Q: An aspartate sits in a loop just past a strand of the target, a DUF4625 domain-containing protein from Flammeovirga. How does this nanobody meet it?

Target: MKKHLLKNYLFLIIVLFGSVGCQDNDEFQKELVQIYEIETDHIIEEDTTEYLGLNASFSYIDFAYLRVDIKPTDEATQHWNSTFIYDDLTEYEFHGQYSIPKDASGEYEIILYLSDKNGYQTQLSQTFRLEEH

Starting nanobody: DVQLVESGGGLVQAGGSLGLSCAASGTISKIFIMGWYRQAPGKQREMVATSFSNGVTFYADSAKGRFTISRDNAKNTVYLQMNSLKPEDTAVYYCNYVQGSQTTPVEDYWGQGTQVTVSS

In silico complex, binder last:
Amino acid sequence: MKKHLLKNYLFLIIVLFGSVGCQDNDEFQKELVQIYEIETDHIIEEDTTEYLGLNASFSYIDFAYLRVDIKPTDEATQHWNSTFIYDDLTEYEFHGQYSIPKDASGEYEIILYLSDKNGYQTQLSQTFRLEEH
Amino acid sequence: DVQLVESGGGLVQAGGSLGLSCAASGTISKIFIMGWYRQAPGKQREMVATSFSNGVTFYADSAKGRFTISRDNAKNTVYLQMNSLKPEDTAVYYCNYVQGSQTTPVEDYWGQGTQVTVSS
């Protein structure tokens, strides 16, 4: 039931990043809300459990939330479509670990959306590839 | 699982006001986002207003200054106060909840919708 609606609610969630009211000096404050880098790792545990490791770094003025989307590209073998929300970060470096669906291979995209309480938002994405095995 | 029930829709004259509410029941975890969307016949569903658990709110340009979103976390209920209604506000209004935990992906839930009709 839940998974066959994933495409629809990812579309509607993306609309949530609509514009926020801005003044002439908002450009400087937007530069203070940034995602500097995204690094991904494919992690395989002893019991053959596989994880996507995420390391990222940010800046923000007054943290609101981080949203992490994982979604397939046209070259993915599995519909891995997941969203995570973090509203309690206190540091500028983030480490996440996400279970990889069984038999997933091909190319996927990870997208980070960073939002601050003053309404400034930014995003950064990276593609990654999972090998067949 | 979670069920959402909207109420408060109806017919109102242009320039009037209407309050919508949406209550959640079922297995409730952390609700990150409560929101209102609308869809007029032949148009795509569009965001009207959203409220994040940390107090951040967003409004569509068409709603700014006229609509106010609020939430009651104790009742798992979101409200939309609509003032200065115009005929172009005529649509089915849907509530949307986004919930999850730190270790599980979020899922969003939708109500069945409530009709708002603004007559000229």
């Amino acid at each position: 039931m839940k998974k066959h609606l994933l495409k629809n609610y990812l579309f509607l969630i993306i609309v949530l990043f609509g514009s926020v009211g801005c003044q002439d000096n908002d450009e400087f404050q937007k530069e203070l809300v940034q995602i500097y880098e995204i690094e991904t790792d494919h992690i395989i545990e002893e019991d053959t459990t596989e994880y996507l490791g995420l390391n990222a770094s940010f800046s923000y003025i007054d943290f609101a939330y981080l949203r992490v989307d994982i979604k397939p590209t046209d070259e993915a073998t599995q519909h891995w479509n997941s969203t995570f929300i973090y509203d309690d970060l206190t540091e500028y470096e983030f480490h996440g670990q996400y279970s990889i669906p069984k038999d997933a291979s091909g190319e996927y995209e990870i997208i980070l959306y960073l939002s601050d309480k003053n309404g400034y938002q930014t995003q950064l994405s990276q593609t990654f590839r999972l090998e067949e095995h | 699982d979670v069920q959402l029930v909207e109420s408060g829709g109806g017919l109102v004259q242009a320039g009037g006001s209407l309050g919508l509410s949406c209550a959640a029941s079922g297995t409730i975890s952390k609700i990150f986002i409560m929101g209102w969307y609308r869809q007029a016949p032949g148009k795509q569903r569009e965001m009207v207003a959203t409220s994040f658990s940390n107090g951040v709110t967003f409004y569509a340009d068409s709603a700014k200054g006229r609509f106010t979103i609020s939430r009651d976390n104790a009742k798992n209920t979101v409200y939309l106060q609509m003032n200065s209604l115009k005929p172009e506000d005529t649509a089915v209004y849907y509530c949307n909840y986004v919930q999850g935990s730190q270790t599980t992906p979020v899922e969003d839930y939708w109500g069945q919708g409530t009709q708002v009709t603004v007559s000229s």

A: That is target D87, numbering sequentially along each chain. Binder K30 forms a salt bridge with it, S53 donates a hydrogen bond, and F32 rests against it. Nearby, binder V106 pairs backbone to backbone with target T83. All structures and effects on binding here come from computation, not experiment. Each design is compared with the reference, the best so far, initially the starting nanobody.

Q: In CDR1, S29 has no lasting contact, while D108 in CDR3 leans on target Y9. What does S29G+D108E do?

A: It scores level with the reference, which stays. The pose shifts, but G29 remains free and E108 still meets Y9, presumably offering much the same acidic chemistry.

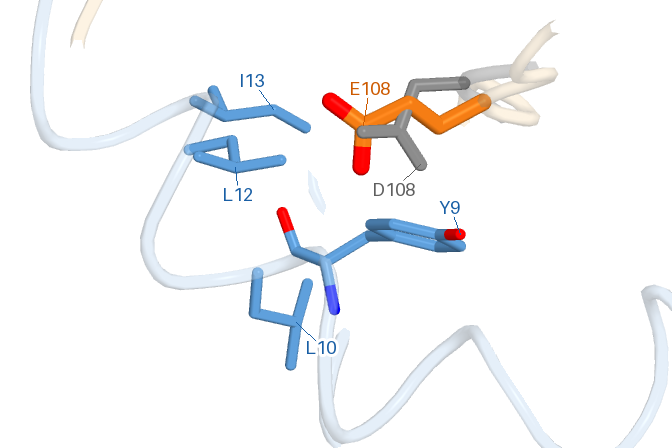
D108E near target Y9, L10, L12 and I13, with the old side chain gray, the new one orange and the target blue. Here and below, any dashes link polar atoms that lie close in one sampled model; the description keeps to bonds found in a majority of the models.

Q: F58 in CDR2 only grazes target S115 and Q121. What about F58L?

A: That scores below the reference, with no reliable pose. Such light contacts hardly explain the drop; perhaps the ring supports CDR2 in a way leucine cannot.

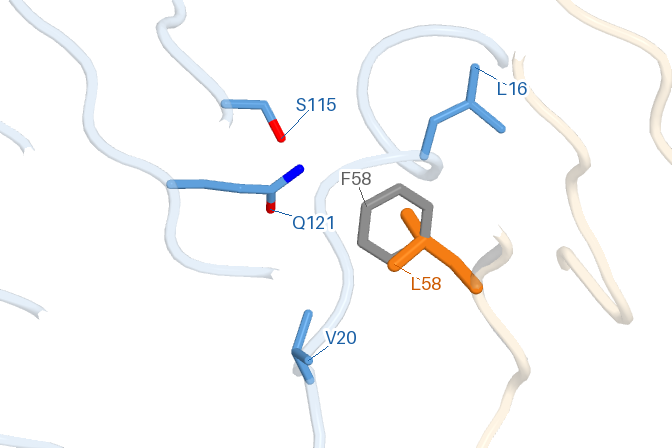
F58L laid onto the earlier pose, near target S115 and Q121.

Q: Q102 in CDR3 hydrogen-bonds to target D88. And Q102R?

A: It scores above the reference and replaces it. In a shifted pose, R102 forms a salt bridge with D88 and lies against target Y86. A long, positive side chain probably suits an acidic loop flanked by an aromatic ring.

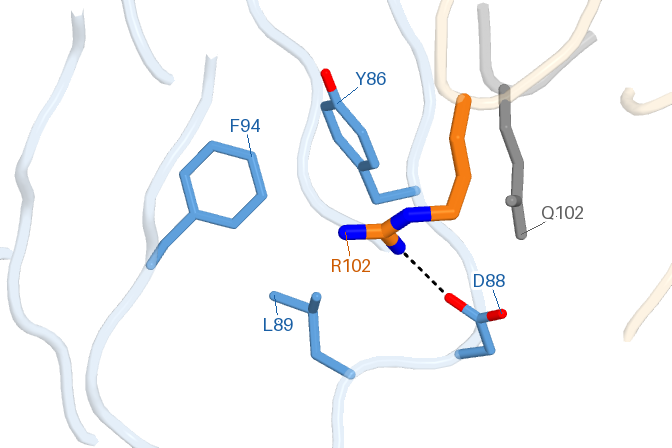
Q102R with target Y86, D88, L89 and F94.

Q: In CDR2, T50 makes no steady contact and V56 sits against target A64 and K117. How does T50W+V56Q fare?

A: Far below the reference, and its placement is uncertain. Tryptophan may crowd its neighbors, or glutamine may spoil a nonpolar contact; the effects cannot be separated.

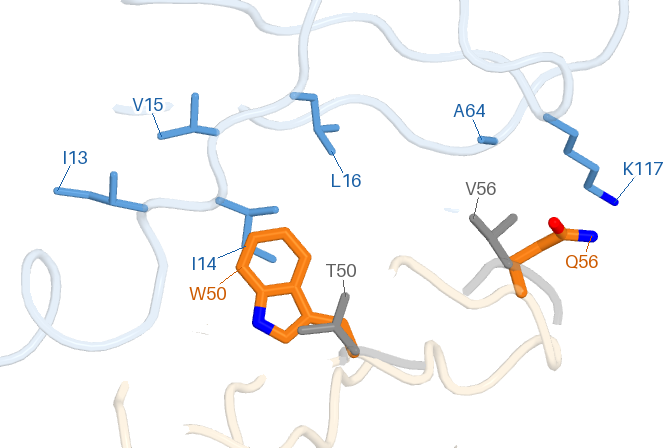
T50W+V56Q laid onto the earlier pose, with target I13 to L16, A64 and K117.

Q: R102 engages target Y86 and D88, T104 brushes target F84, and D108 now rests on target F11. What follows from R102S+T104K+D108Q?

A: The design scores well below the reference and has no convincing pose. Serine cannot keep the salt bridge, a likely cost, though the other replacements may contribute.

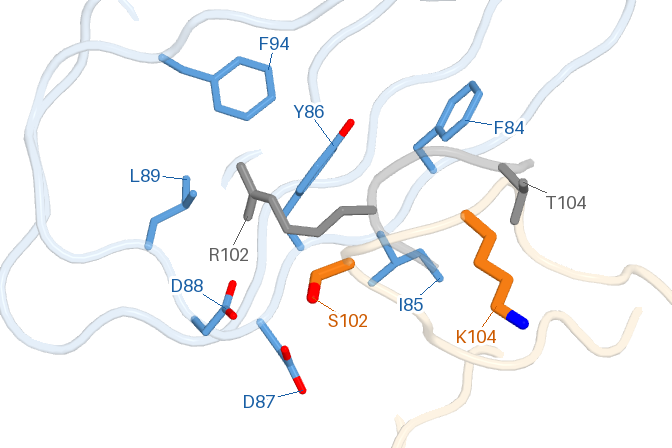
R102S and T104K beside target F84 to L89 and F94.

Q: E107 in CDR3 has no stable target contact. What happens with E107P?

A: It falls far below the reference. P107 makes no steady contact either, but the binder shifts. K30 loses its salt bridge with target D87, and F32 leaves target I85 and D87. Binder I31, I33 and F58 pick up target D87, Y65 and Q121, respectively, apparently without compensating. Proline may restrict the backbone beside V106.

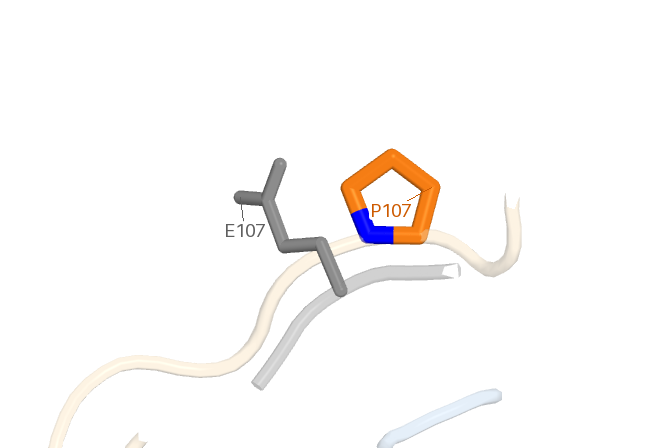
E107P with the old binder laid onto the new pose and no target residue close enough to draw.

Q: P105 in CDR3 nestles against target S82 and F84. What about P105E?

A: This scores far below the reference, with no dependable pose. A flexible, charged side chain plausibly loses both proline's loop shaping and its fit against the aromatic ring.

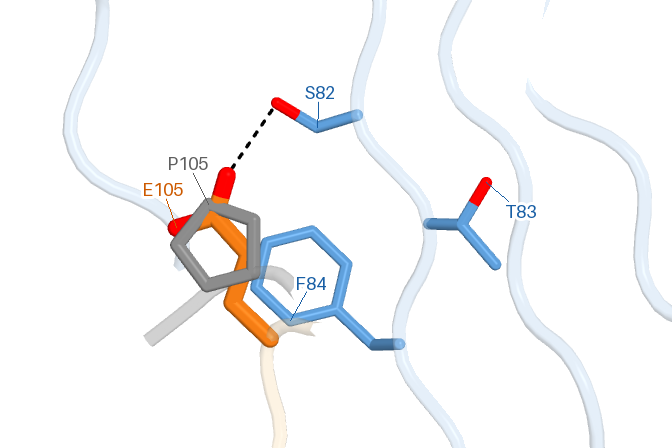
P105E with target S82, T83 and F84.

Q: I33 in CDR1 contacts target I85, Q99 in CDR3 has no steady partner, and D108 lies on target F11. How does I33V+Q99M+D108E compare?

A: It scores above the reference, and all three replacements carry forward. The pose shifts, V33 only skims I85, M99 has no steady partner, and E108 brushes target Y9, L10 and I13. These contacts do not explain the gain, and no replacement can be singled out.

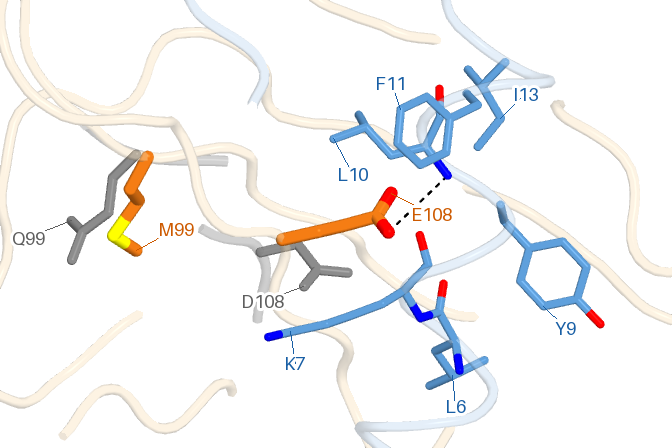
D108E and Q99M near target Y9, L10, F11 and I13.

Q: K30 and S53 both bond to target D87, and T103 in CDR3 lightly touches target F84. And K30R+S53G+T103S?

A: The result is below the reference. As the pose moves, R30 bridges to target D87 and D88, binder N54 hydrogen-bonds to the D87 backbone, and S103 still skims F84. G53 loses the serine's hydrogen bond, which may outweigh the additions, although that change is not isolated.

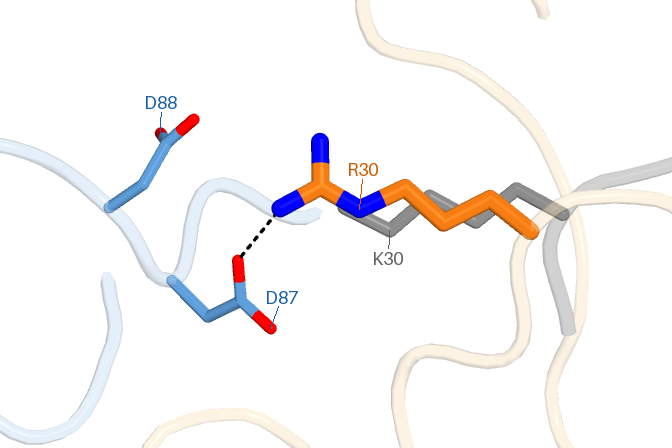
K30R with target D87 and D88.

Q: V33 grazes target I85, T50 has no steady contact, and E108 skims target Y9, L10 and I13. What does V33I+T50I+E108L give?

A: A design far below the reference, in a shifted pose. I33 still only grazes I85, I50 brushes target I13, and L108 settles on Y9. The contacts offer no clear cause.

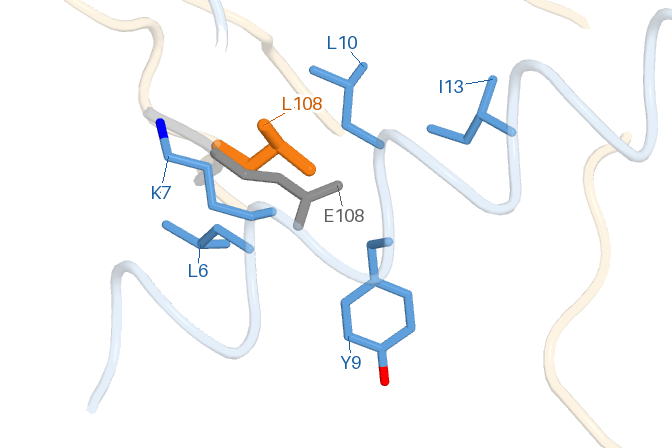
E108L near target Y9, L10 and I13.

Q: F58 lightly meets target Y65, S115 and G119, P105 rests on target S82 and F84, and E108 retains its glancing contacts. How about F58V+P105V+E108Q?

A: It lands far below the reference, without a trustworthy pose. Replacing F58 or P105 alone also hurts, so losing either ring could contribute.

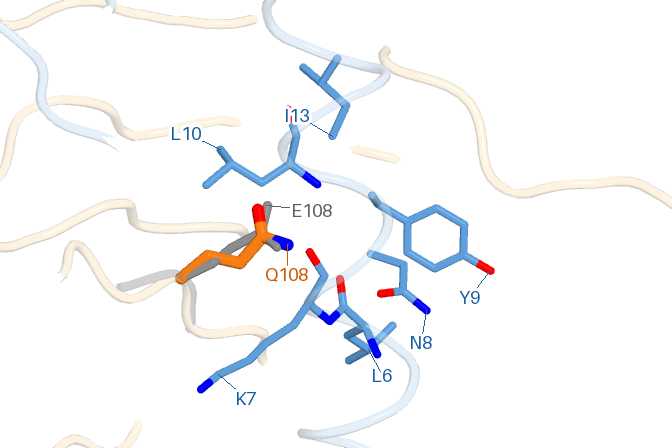
E108Q laid onto the earlier pose, near target Y9, L10 and I13.

Q: V106 pairs with the backbone of target T83 and fits against T83 and I85, while Y109 in CDR3 has no lasting contact. What of V106H+Y109E?

A: The pair scores far below the reference, and the pose is unresolved. Histidine may be too bulky and polar beside the strand, but Y109E could also disturb the loop.

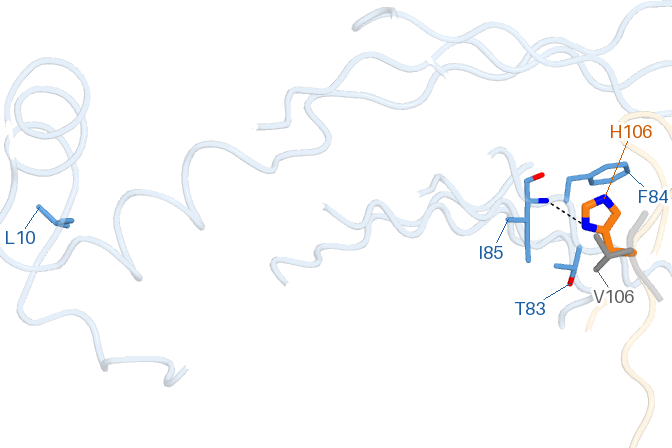
V106H with target L10, T83, F84 and I85.

Q: And V106I alone, at that same contact with target T83 and I85?

A: It scores below the reference. I106 preserves the pairing and packing, and binder R102 gains a backbone hydrogen bond involving target Y86. The contacts do not account for the loss, though the shifted pose suggests little room for more than valine.

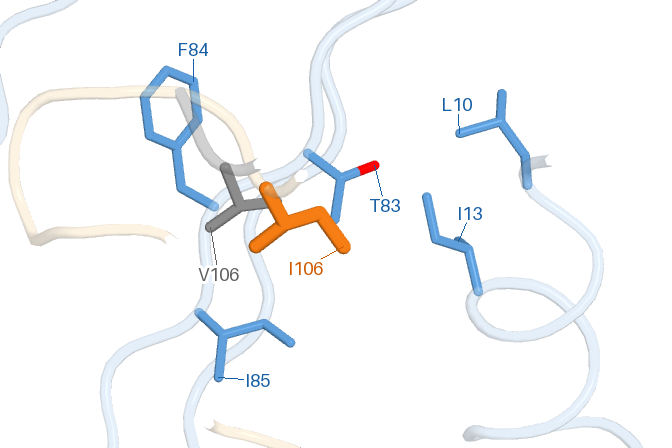
V106I with target L10, I13, T83, F84 and I85.

Q: In CDR2, F52 lies against target Y65 and N54 hydrogen-bonds to the backbone of target A64. What does F52W+N54L do?

A: It scores above the reference and takes its place. W52 spans target Y65 and I85, and L54 tucks against target F63, A64, D87 and K117. With the pose adjusted, F58 settles onto target G119 and Q121. Broader nonpolar packing probably outweighs the lost hydrogen bond, with credit belonging to the pair.

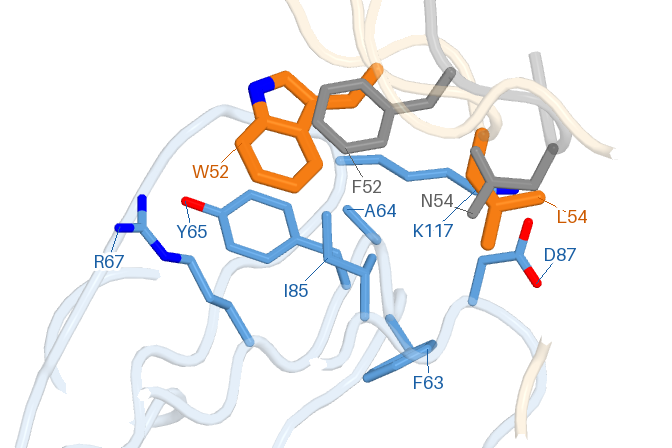
F52W+N54L with target F63, A64, Y65, I85, D87 and K117.

Q: W52 covers target Y65 and I85, and T103 just reaches target F84. How does W52I+T103W fare?

A: It drops far below the reference. I52 keeps Y65 but loses I85, and W103 still only grazes F84. The pose shifts, parting binder L54 from target F63, V56 from target A64, and F58 from target Q121. The large ring at 52 may steady CDR2, though W103 could share the blame.

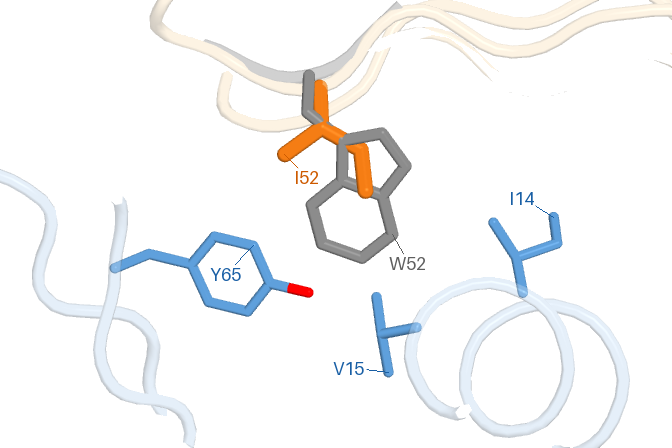
W52I with the old binder laid onto the new pose, near target I14, V15 and Y65.

Q: F32 in CDR1 rests on target I85 and D87. What about F32Y?

A: It scores about even with the reference, which is retained. Y32 keeps that packing in a shifted pose and hydrogen-bonds to the I85 backbone. The new bond may merely repay the cost of taking the hydroxyl out of water.

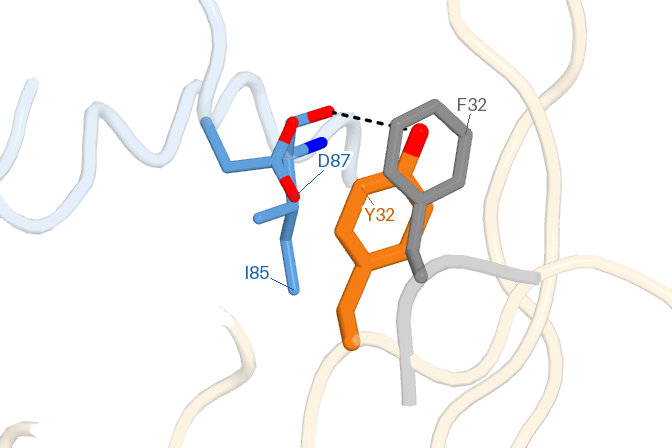
F32Y with target I85 and D87.

Q: Which design is best overall?

A: The one carrying I33V+F52W+N54L+Q99M+Q102R+D108E. It scores far above the starting nanobody, with a confidently predicted interface.

Final nanobody: DVQLVESGGGLVQAGGSLGLSCAASGTISKIFVMGWYRQAPGKQREMVATSWSLGVTFYADSAKGRFTISRDNAKNTVYLQMNSLKPEDTAVYYCNYVMGSRTTPVEEYWGQGTQVTVSS

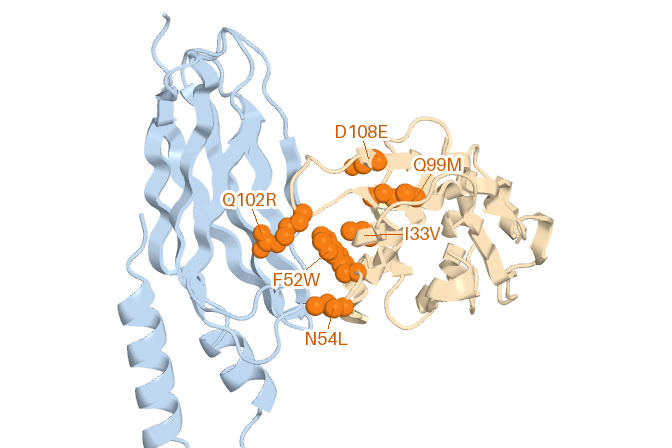
The final complex, with the target pale blue, the binder pale orange and side chains that differ from the start as orange spheres.

Q: What does this target want from a binder?

A: The predictions favor positive side chains at its acidic loop: binder K30 for target D87, supported by the S53 hydroxyl, and R102 for target D88 and Y86. At binder position 32, either phenylalanine or tyrosine covers target I85 and D87.

They also favor a broad nonpolar CDR2, with W52 across target Y65 and I85, L54 and V56 around target A64 and K117, and F58 against target Y65, G119 and Q121. Along the target strand from S82 to I85, they prefer binder P105 and a compact V106 with its backbone paired to target T83.

They argue against shrinking the rings at binder positions 52 and 58, replacing P105, enlarging V106, or putting proline at 107. An added hydrogen bond or salt bridge does not by itself ensure better predicted binding.